# Fitting a minibinder to a TPR repeat protein from Hahella

The target, a Hahella protein annotated as FOG: TPR repeat, presents a surface where aromatic and aliphatic side chains lie among charges of both signs. A binder has to cover the greasy groups without stranding a charge away from water or a partner.

Target sequence: MKTFFSRISSLRVGCLALTLLLAACSGAPQKPSNNGGATGGADLSQVPEGARNQYAAALRDQKARNFGSALKKFQTVSEDYPQLSGPYINMGIIYMNTDAPDQAQAMFEKAVSVNGLNPEGYTLLGYLARRQGKFTEAEEYYRKAIAVDGSYAPARLNLGITYDLYMGKLKEALEQYQIYQSLQAQPDDEVNRWIVDLQSRLQ

The starting design is a helical minibinder of 71 residues: MSAEERRRFVEEFLDLFDDLPDWQKEELRKRAAEAESNRQLLYLVERFLRMRGDGPGRKMLKIVEEWVEGE

Structure prediction before any mutation:
Amino acid sequence: MKTFFSRISSLRVGCLALTLLLAACSGAPQKPSNNGGATGGADLSQVPEGARNQYAAALRDQKARNFGSALKKFQTVSEDYPQLSGPYINMGIIYMNTDAPDQAQAMFEKAVSVNGLNPEGYTLLGYLARRQGKFTEAEEYYRKAIAVDGSYAPARLNLGITYDLYMGKLKEALEQYQIYQSLQAQPDDEVNRWIVDLQSRLQ
Amino acid sequence: MSAEERRRFVEEFLDLFDDLPDWQKEELRKRAAEAESNRQLLYLVERFLRMRGDGPGRKMLKIVEEWVEGE
Repeated sequence: MKTFFSRISSLRVGCLALTLLLAACSGAPQKPSNNGGATGGADLSQVPEGARNQYAAALRDQKARNFGSALKKFQTVSEDYPQLSGPYINMGIIYMNTDAPDQAQAMFEKAVSVNGLNPEGYTLLGYLARRQGKFTEAEEYYRKAIAVDGSYAPARLNLGITYDLYMGKLKEALEQYQIYQSLQAQPDDEVNRWIVDLQSRLQ
Repeated sequence: MSAEERRRFVEEFLDLFDDLPDWQKEELRKRAAEAESNRQLLYLVERFLRMRGDGPGRKMLKIVEEWVEGE
């Protein structure tokens, strides 16, 4: 126990800073590819080169933490090409990272309005609701993501953990973890341990 | 560890996170209080760190995994 905390305590300051930036990008469903993954609206390959270049520049600014510049570029692309869901997804992620959850919500809602067949937007809405303690709302959004694409593993995992950690619905969590594992090319060892743990507790 | 030692662990663990509101800390305390063994507590910690998915969270997760293997 003491050795555990001595190794972990050195991460404390970095954890706070990285959590605000990376939780939206890496703790949500794995960063969906907004370039090729933003289907159901306009395909980026059908957008003029200048707009694609501006979108790529916005992504570089976002990665560099130049959020003001990134937002301006995403806004311009979204105004010129309102059927692209990618700009809305990324603006929403920036707003989550800058403690603007109402603006993040609006952007993710716009993204799913533009592309209702992409589970990424629904999963991000679920993630945002969970961060605000709105667990029933998070469940509804994750279920919408699953209804759109039942093989979208990030929605399964996020729903399972939400049931497990925050809603006390252990049977439902177990079911989602088992489905998540069925979607993996190789079993996820962490999730296998969680399945065994839940099975033991539910007997 | 004893149940009191597990409660102390949880408080020290939650203190590592400056971005957790009180309601989220209380929910995790409730879940941790249900743990009947050190292994159950460590698996709960794994779920929490997996949900965060940030860089420090991934480093912490590796340390937790090594610790679970030692249990």

All structures and binding outcomes here come from computation, not measurement. Each mutant is built on the current lead and compared with it.

## 1. F9→Q, E27→V, E34→Q and Q40→L

Binder F9 rests against target M1, F4 and F5, and binder E34 pairs with target R201. Binder E27 grazes target Y166, as binder Q40 does target D197 and R201. With all four mutated, predicted binding shows a loss relative to the starting design. No reliable pose emerges, and the blame cannot be assigned to any one mutation.

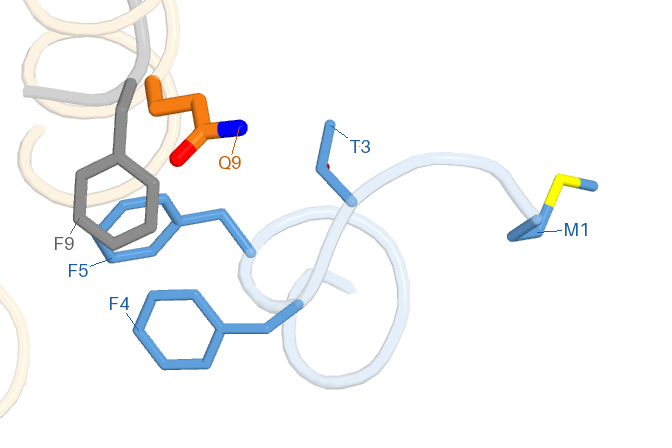
F9→Q, with the old side chain gray, the new one orange, and target M1, T3, F4 and F5 blue. Dashes in these pictures mark polar contacts in a single prediction; the description keeps to bonds found in a majority of the models.

## 2. F9→Y, D18→Y, E46→M and E65→K

Besides F9, this changes binder D18, which touches target L16, and binder E46 and E65, both near target E190. E46 also bonds to target R193 and W194. The mutant is predicted to perform worse than the current lead. Its placement is uncertain, leaving the cause open.

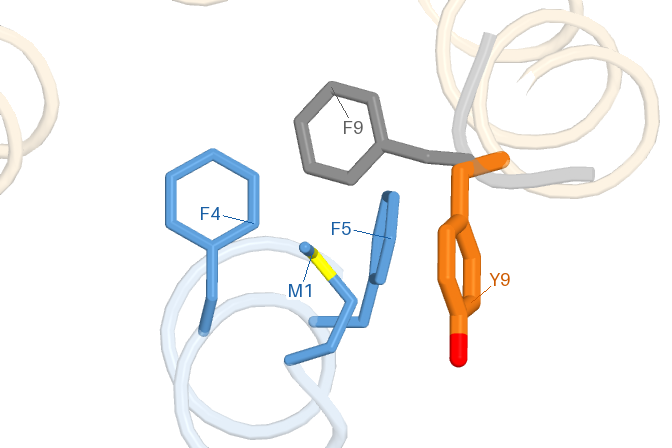
F9→Y, overlaid on the earlier design's pose, with target M1, F4 and F5.

## 3. Q24→L

Q24, in binder helix 2, hydrogen-bonds to target Y166. The mutation is expected to be detrimental to binding. There is no dependable model of the complex, but leucine cannot make that bond, which plausibly explains the loss.

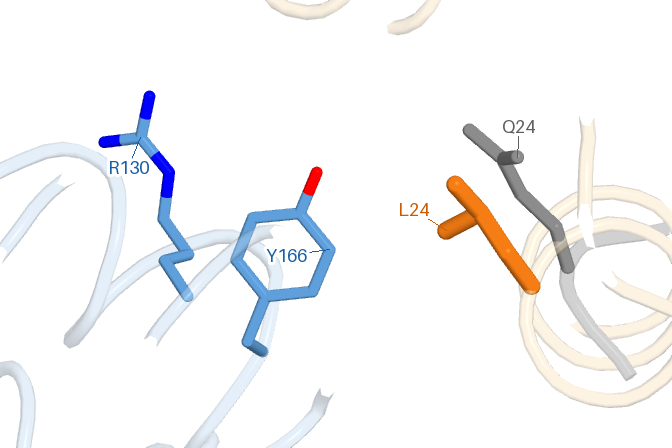
Q24→L with target R130 and Y166.

## 4. F9→S, L16→F, E46→K and I63→V

Binder F9 and E46 change again, along with L16, which lies against target I8, S9 and R12, and I63, which meets target F4, R7 and I8. Predicted binding is lower. With no trustworthy pose, the four effects cannot be untangled.

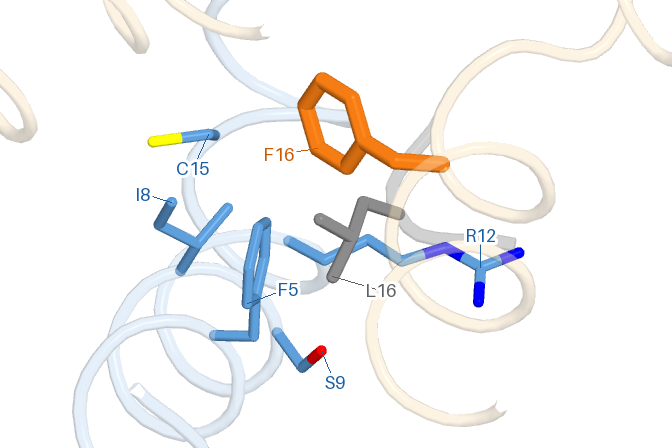
L16→F with target F5, I8, S9, R12 and C15.

## 5. E46→S

E46, in binder helix 3, forms a salt bridge with target R193 and a hydrogen bond with W194, but sits near the target's acidic E190. The mutation is predicted to make no difference to binding, and it is not kept. Serine retains the hydrogen bond, so losing the salt bridge may be offset by shedding the repulsion.

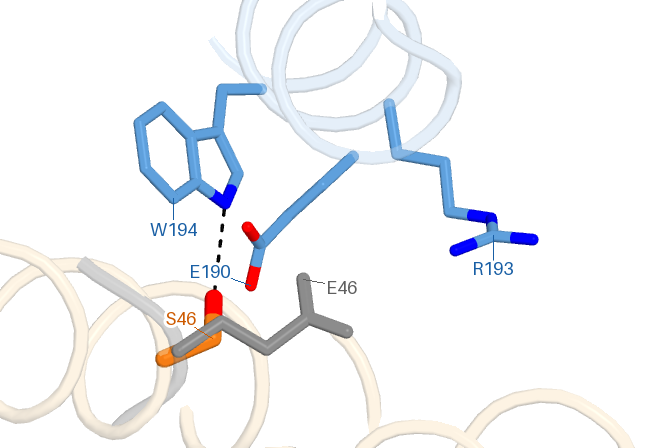
E46→S with target E190, R193 and W194.

## 6. V64→L

V64, in binder helix 4, leans on target F4. The computed result for binding is a gain, and this mutant becomes the current lead. Leucine itself only brushes F4, but the pose shifts, bringing binder E5, R8 and E12 against target M1, F5 and I8, respectively, while other helix 1 contacts lapse. The benefit may therefore come from repositioning.

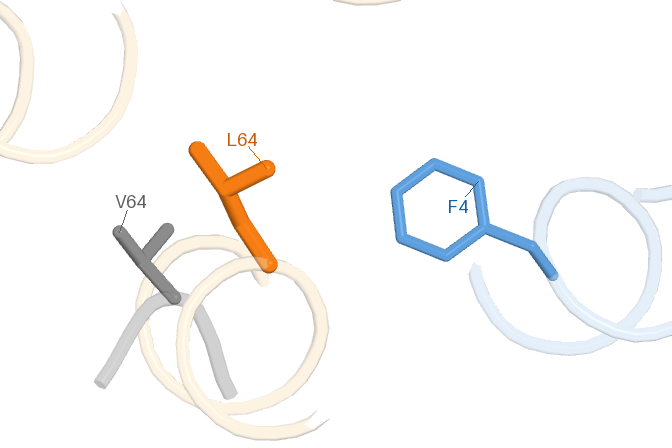
V64→L with target F4.

## 7. K59→W

K59, in binder helix 4, lies along target L11 and C15. Against the target, the mutant is expected to perform worse than the current lead. It has no convincing pose; perhaps a rigid indole cannot fit where a flexible lysine does.

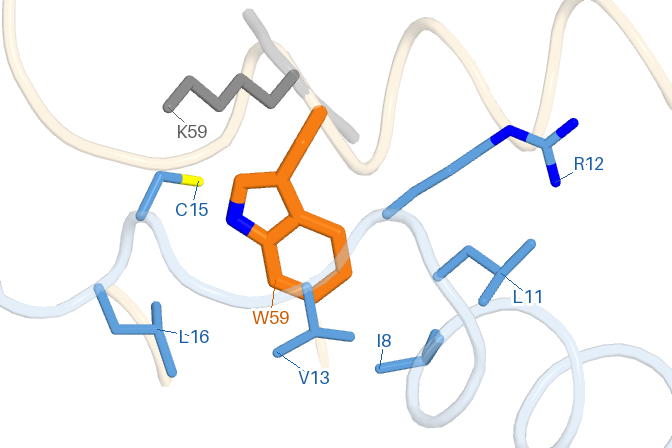
K59→W with target I8, L11, R12, V13, C15 and L16.

## 8. R31→Y

R31, in binder helix 2, hydrogen-bonds to the backbone of target L165. Relative to the current lead, the mutation is predicted to be very detrimental to binding. The new contacts are unresolved, but tyrosine presumably cannot reproduce the reach and geometry with which arginine donates to a backbone carbonyl.

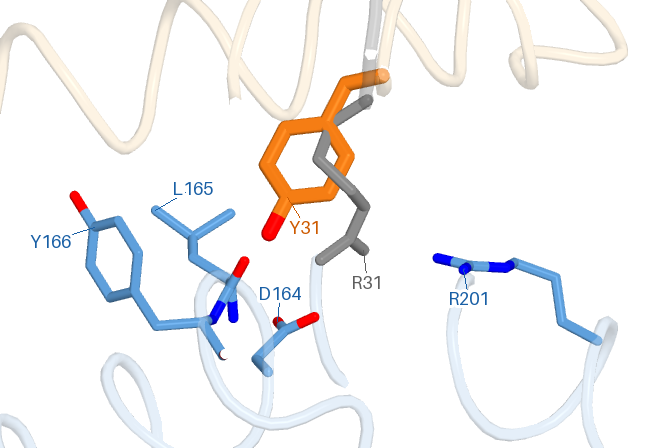
R31→Y, overlaid on the earlier design's pose, with target D164, L165, Y166 and R201.

## 9. I63→Y

I63, in binder helix 4, now nestles among target F4, R7, I8 and L11. For this mutation, modelled binding is lower. No clear pose results, though the ring may simply be too bulky for the space.

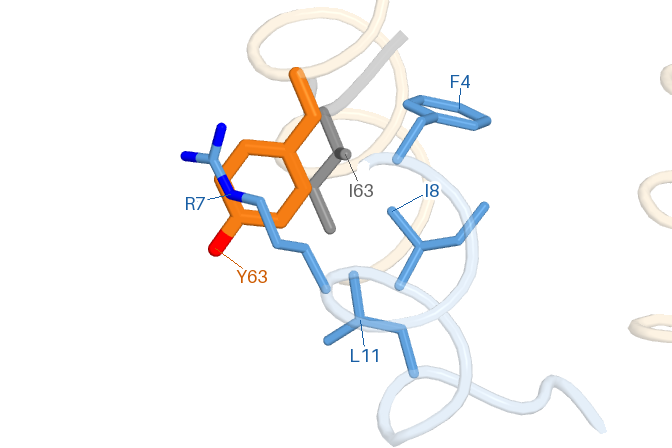
I63→Y with target F4, R7, I8 and L11.

## 10. E12→Q

E12, in binder helix 1, touches target I8. The mutation is expected to impair binding. The pose is uncertain, and the old contact does not explain why a side chain of nearly the same shape should do worse.

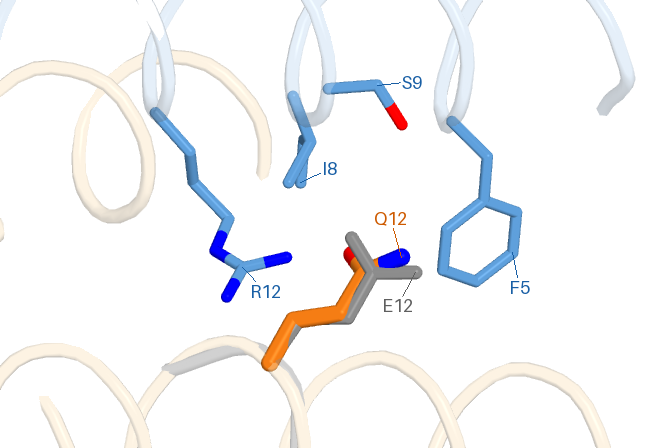
E12→Q, overlaid on the earlier design's pose, with target F5, I8, S9 and R12.

## 11. E46→R

Binder E46 still bonds to target R193 and W194, close to target E190. Predicted binding shows a large loss relative to the current lead, and no reliable pose is found. Since serine is tolerated, the missing salt bridge seems an insufficient explanation. More likely, a long cation repels R193 or crowds W194, outweighing any attraction to E190.

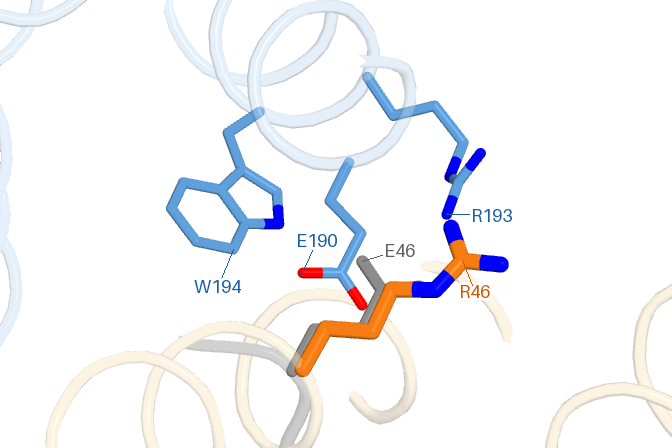
E46→R, overlaid on the earlier design's pose, with target E190, R193 and W194.

## 12. D19→S

D19, in a binder loop, forms a salt bridge with target R131. The mutant is predicted to perform on par with the current lead, so aspartate stays. Serine makes no lasting contact, suggesting that the ion pair is worth little, as is common near solvent.

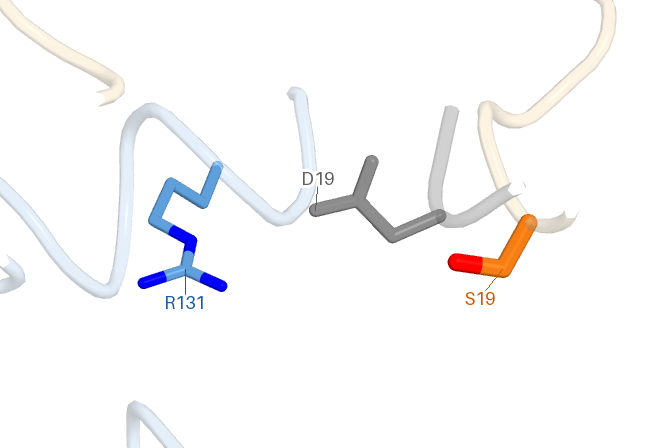
D19→S with target R131.

## 13. M51→A, I63→E and W67→V

M51, in binder helix 3, touches target P29 and N158. In helix 4, binder I63 and W67 together cover target M1, F4, R7, I8 and L11. The combination is expected to be beneficial for binding, and all three mutations are carried forward.

In a shifted pose, binder A51 makes a backbone hydrogen bond to target R130, while E63 and V67 have no stable partners. Binder helix 1 also loses contacts with target F4, F5 and I8. The target's N-terminal segment thus appears dispensable in this pose, although no single mutation can be credited.

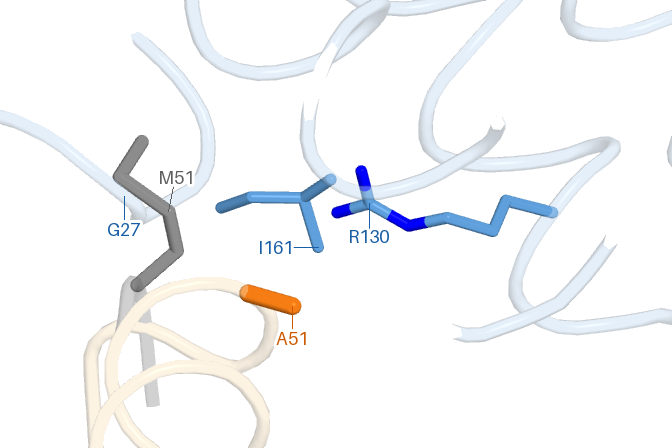
M51→A, with the old binder overlaid on the new pose, beside target G27, R130 and I161.

## 14. F9→A, A51→W, E63→I and E66→K

Of these binder residues, only A51 steadily engages the target, through its backbone bond to R130. Computed binding is lower. The pose moves, and binder W51 spreads over target P32, Y127, L157 and N158, while binder A9 and I63 reach target F4 and I8. New salt bridges form too, yet binder R31 loses its bond to target L165. That loss may outweigh the added contacts, though the mutations are not tested separately.

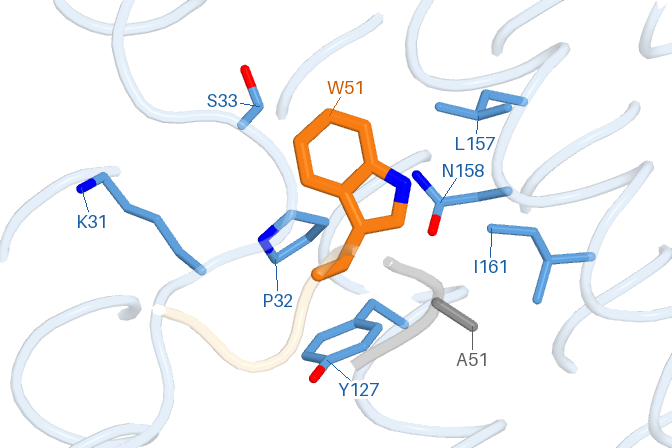
A51→W, with the old binder overlaid on the new pose, beside target K31, P32, S33, Y127, L157, N158 and I161.

## 15. E27→I

E27, in binder helix 2, has no consistent target contact. The mutation is predicted to improve binding greatly, and it joins the current lead. Isoleucine settles against target F135 and Y166, and as the pose adjusts, binder F48 meets target L165. The likely reason is that a branched hydrocarbon can cover these rings, whereas a carboxylate is costly to bury there. The similar E27→V came with three other mutations, which may have masked any benefit.

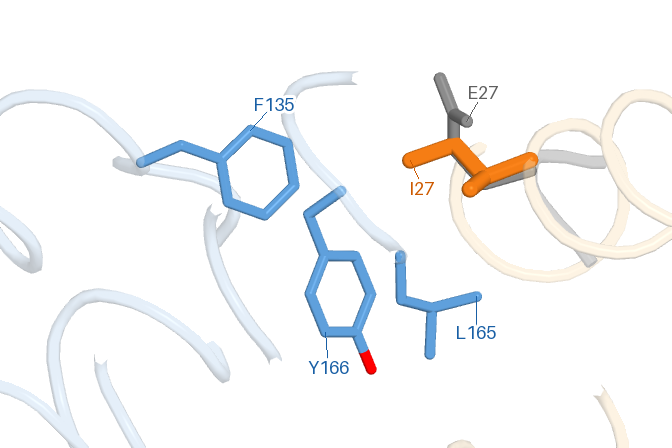
E27→I with target F135, L165 and Y166.

## 16. R52→Y

R52, in binder helix 3, makes a backbone hydrogen bond to target Y127. The predicted result for binding is parity with the current lead, which stays unchanged. In a shifted pose, tyrosine only skims Y127, and binder R50 loses its hydrogen bond to target Y180. The contacts do not reveal what compensates.

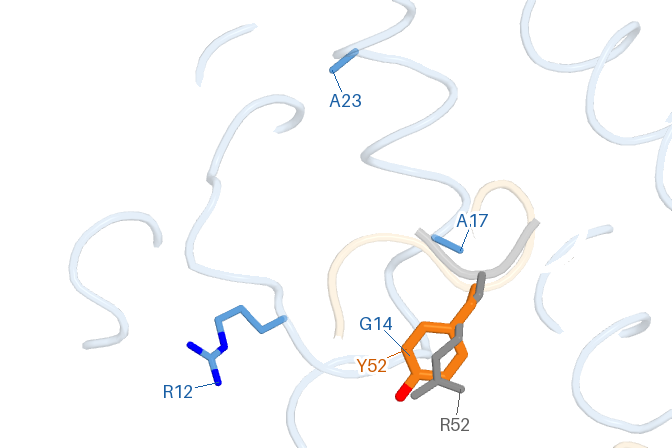
R52→Y with target R12, G14, A17 and A23.

## 17. V10→I, W23→H, K62→E and E65→R

W23, in binder helix 2, lies across target R131, Q132, G133 and F135; the other three have no persistent target contact. The mutant is predicted to perform better than the current lead and replaces it.

Binder H23 hydrogen-bonds to the backbone of target G133, and binder R65 pairs with target E190, albeit near target R193. The pose shifts so that binder Q24 presses against target F135 and Y166, and binder L28 against Y166. Closer seating of helix 2 and better charge matching could both contribute, but neither is isolated.

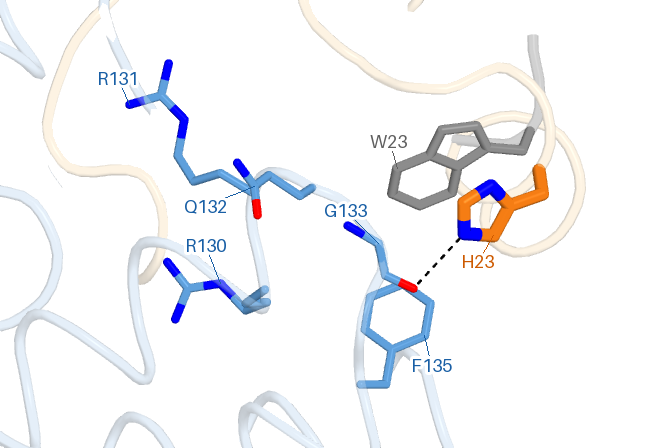
W23→H with target R130, R131, Q132, G133 and F135.

## What this target wants from a binder

The best design is mutant 17, which is predicted to bind far better than the start. It carries V10→I, W23→H, E27→I, M51→A, K62→E, I63→E, V64→L, E65→R and W67→V.

Final sequence: MSAEERRRFIEEFLDLFDDLPDHQKEILRKRAAEAESNRQLLYLVERFLRARGDGPGRKMLEELREVVEGE

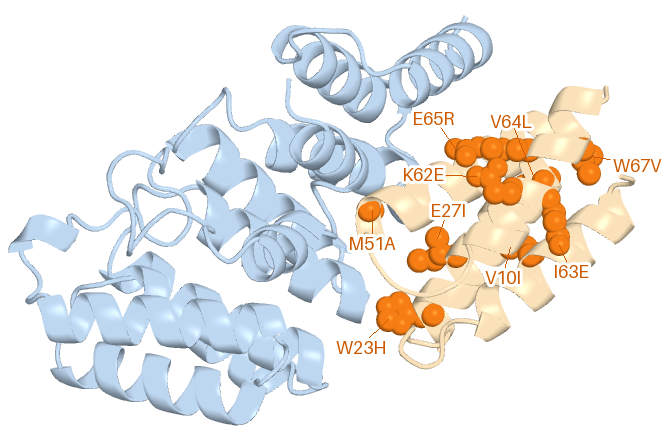
The final complex, with the target pale blue, the binder pale orange and side chains that differ from the start as orange spheres.

The predictions favor an interface carried by binder helices 2 and 3. On helix 2, they call for a branched hydrophobic residue at position 27, against target F135 and Y166, flanked by hydrogen bonders: glutamine at 24 for target Y166 and arginine at 31 for the backbone of target L165.

On helix 3, binder Y43, R47 and R50 gather around target W194, with the arginines pairing with target D164, D188 and E190, although these three positions are never mutated. Position 46 suits glutamate or serine, either of which bonds to W194. Histidine at 23, alanine at 51 and arginine at 65 are supported only as parts of combinations, while leucine at 64 seems to help indirectly.

The predictions disfavor leucine at 24, tyrosine at 31, arginine at 46 and, in the earlier pose, glutamine at 12 or bulky aromatics at 59 and 63. Overall, they favor covering the target's aromatic patch with a nonpolar side chain while preserving the hydrogen bonds around it.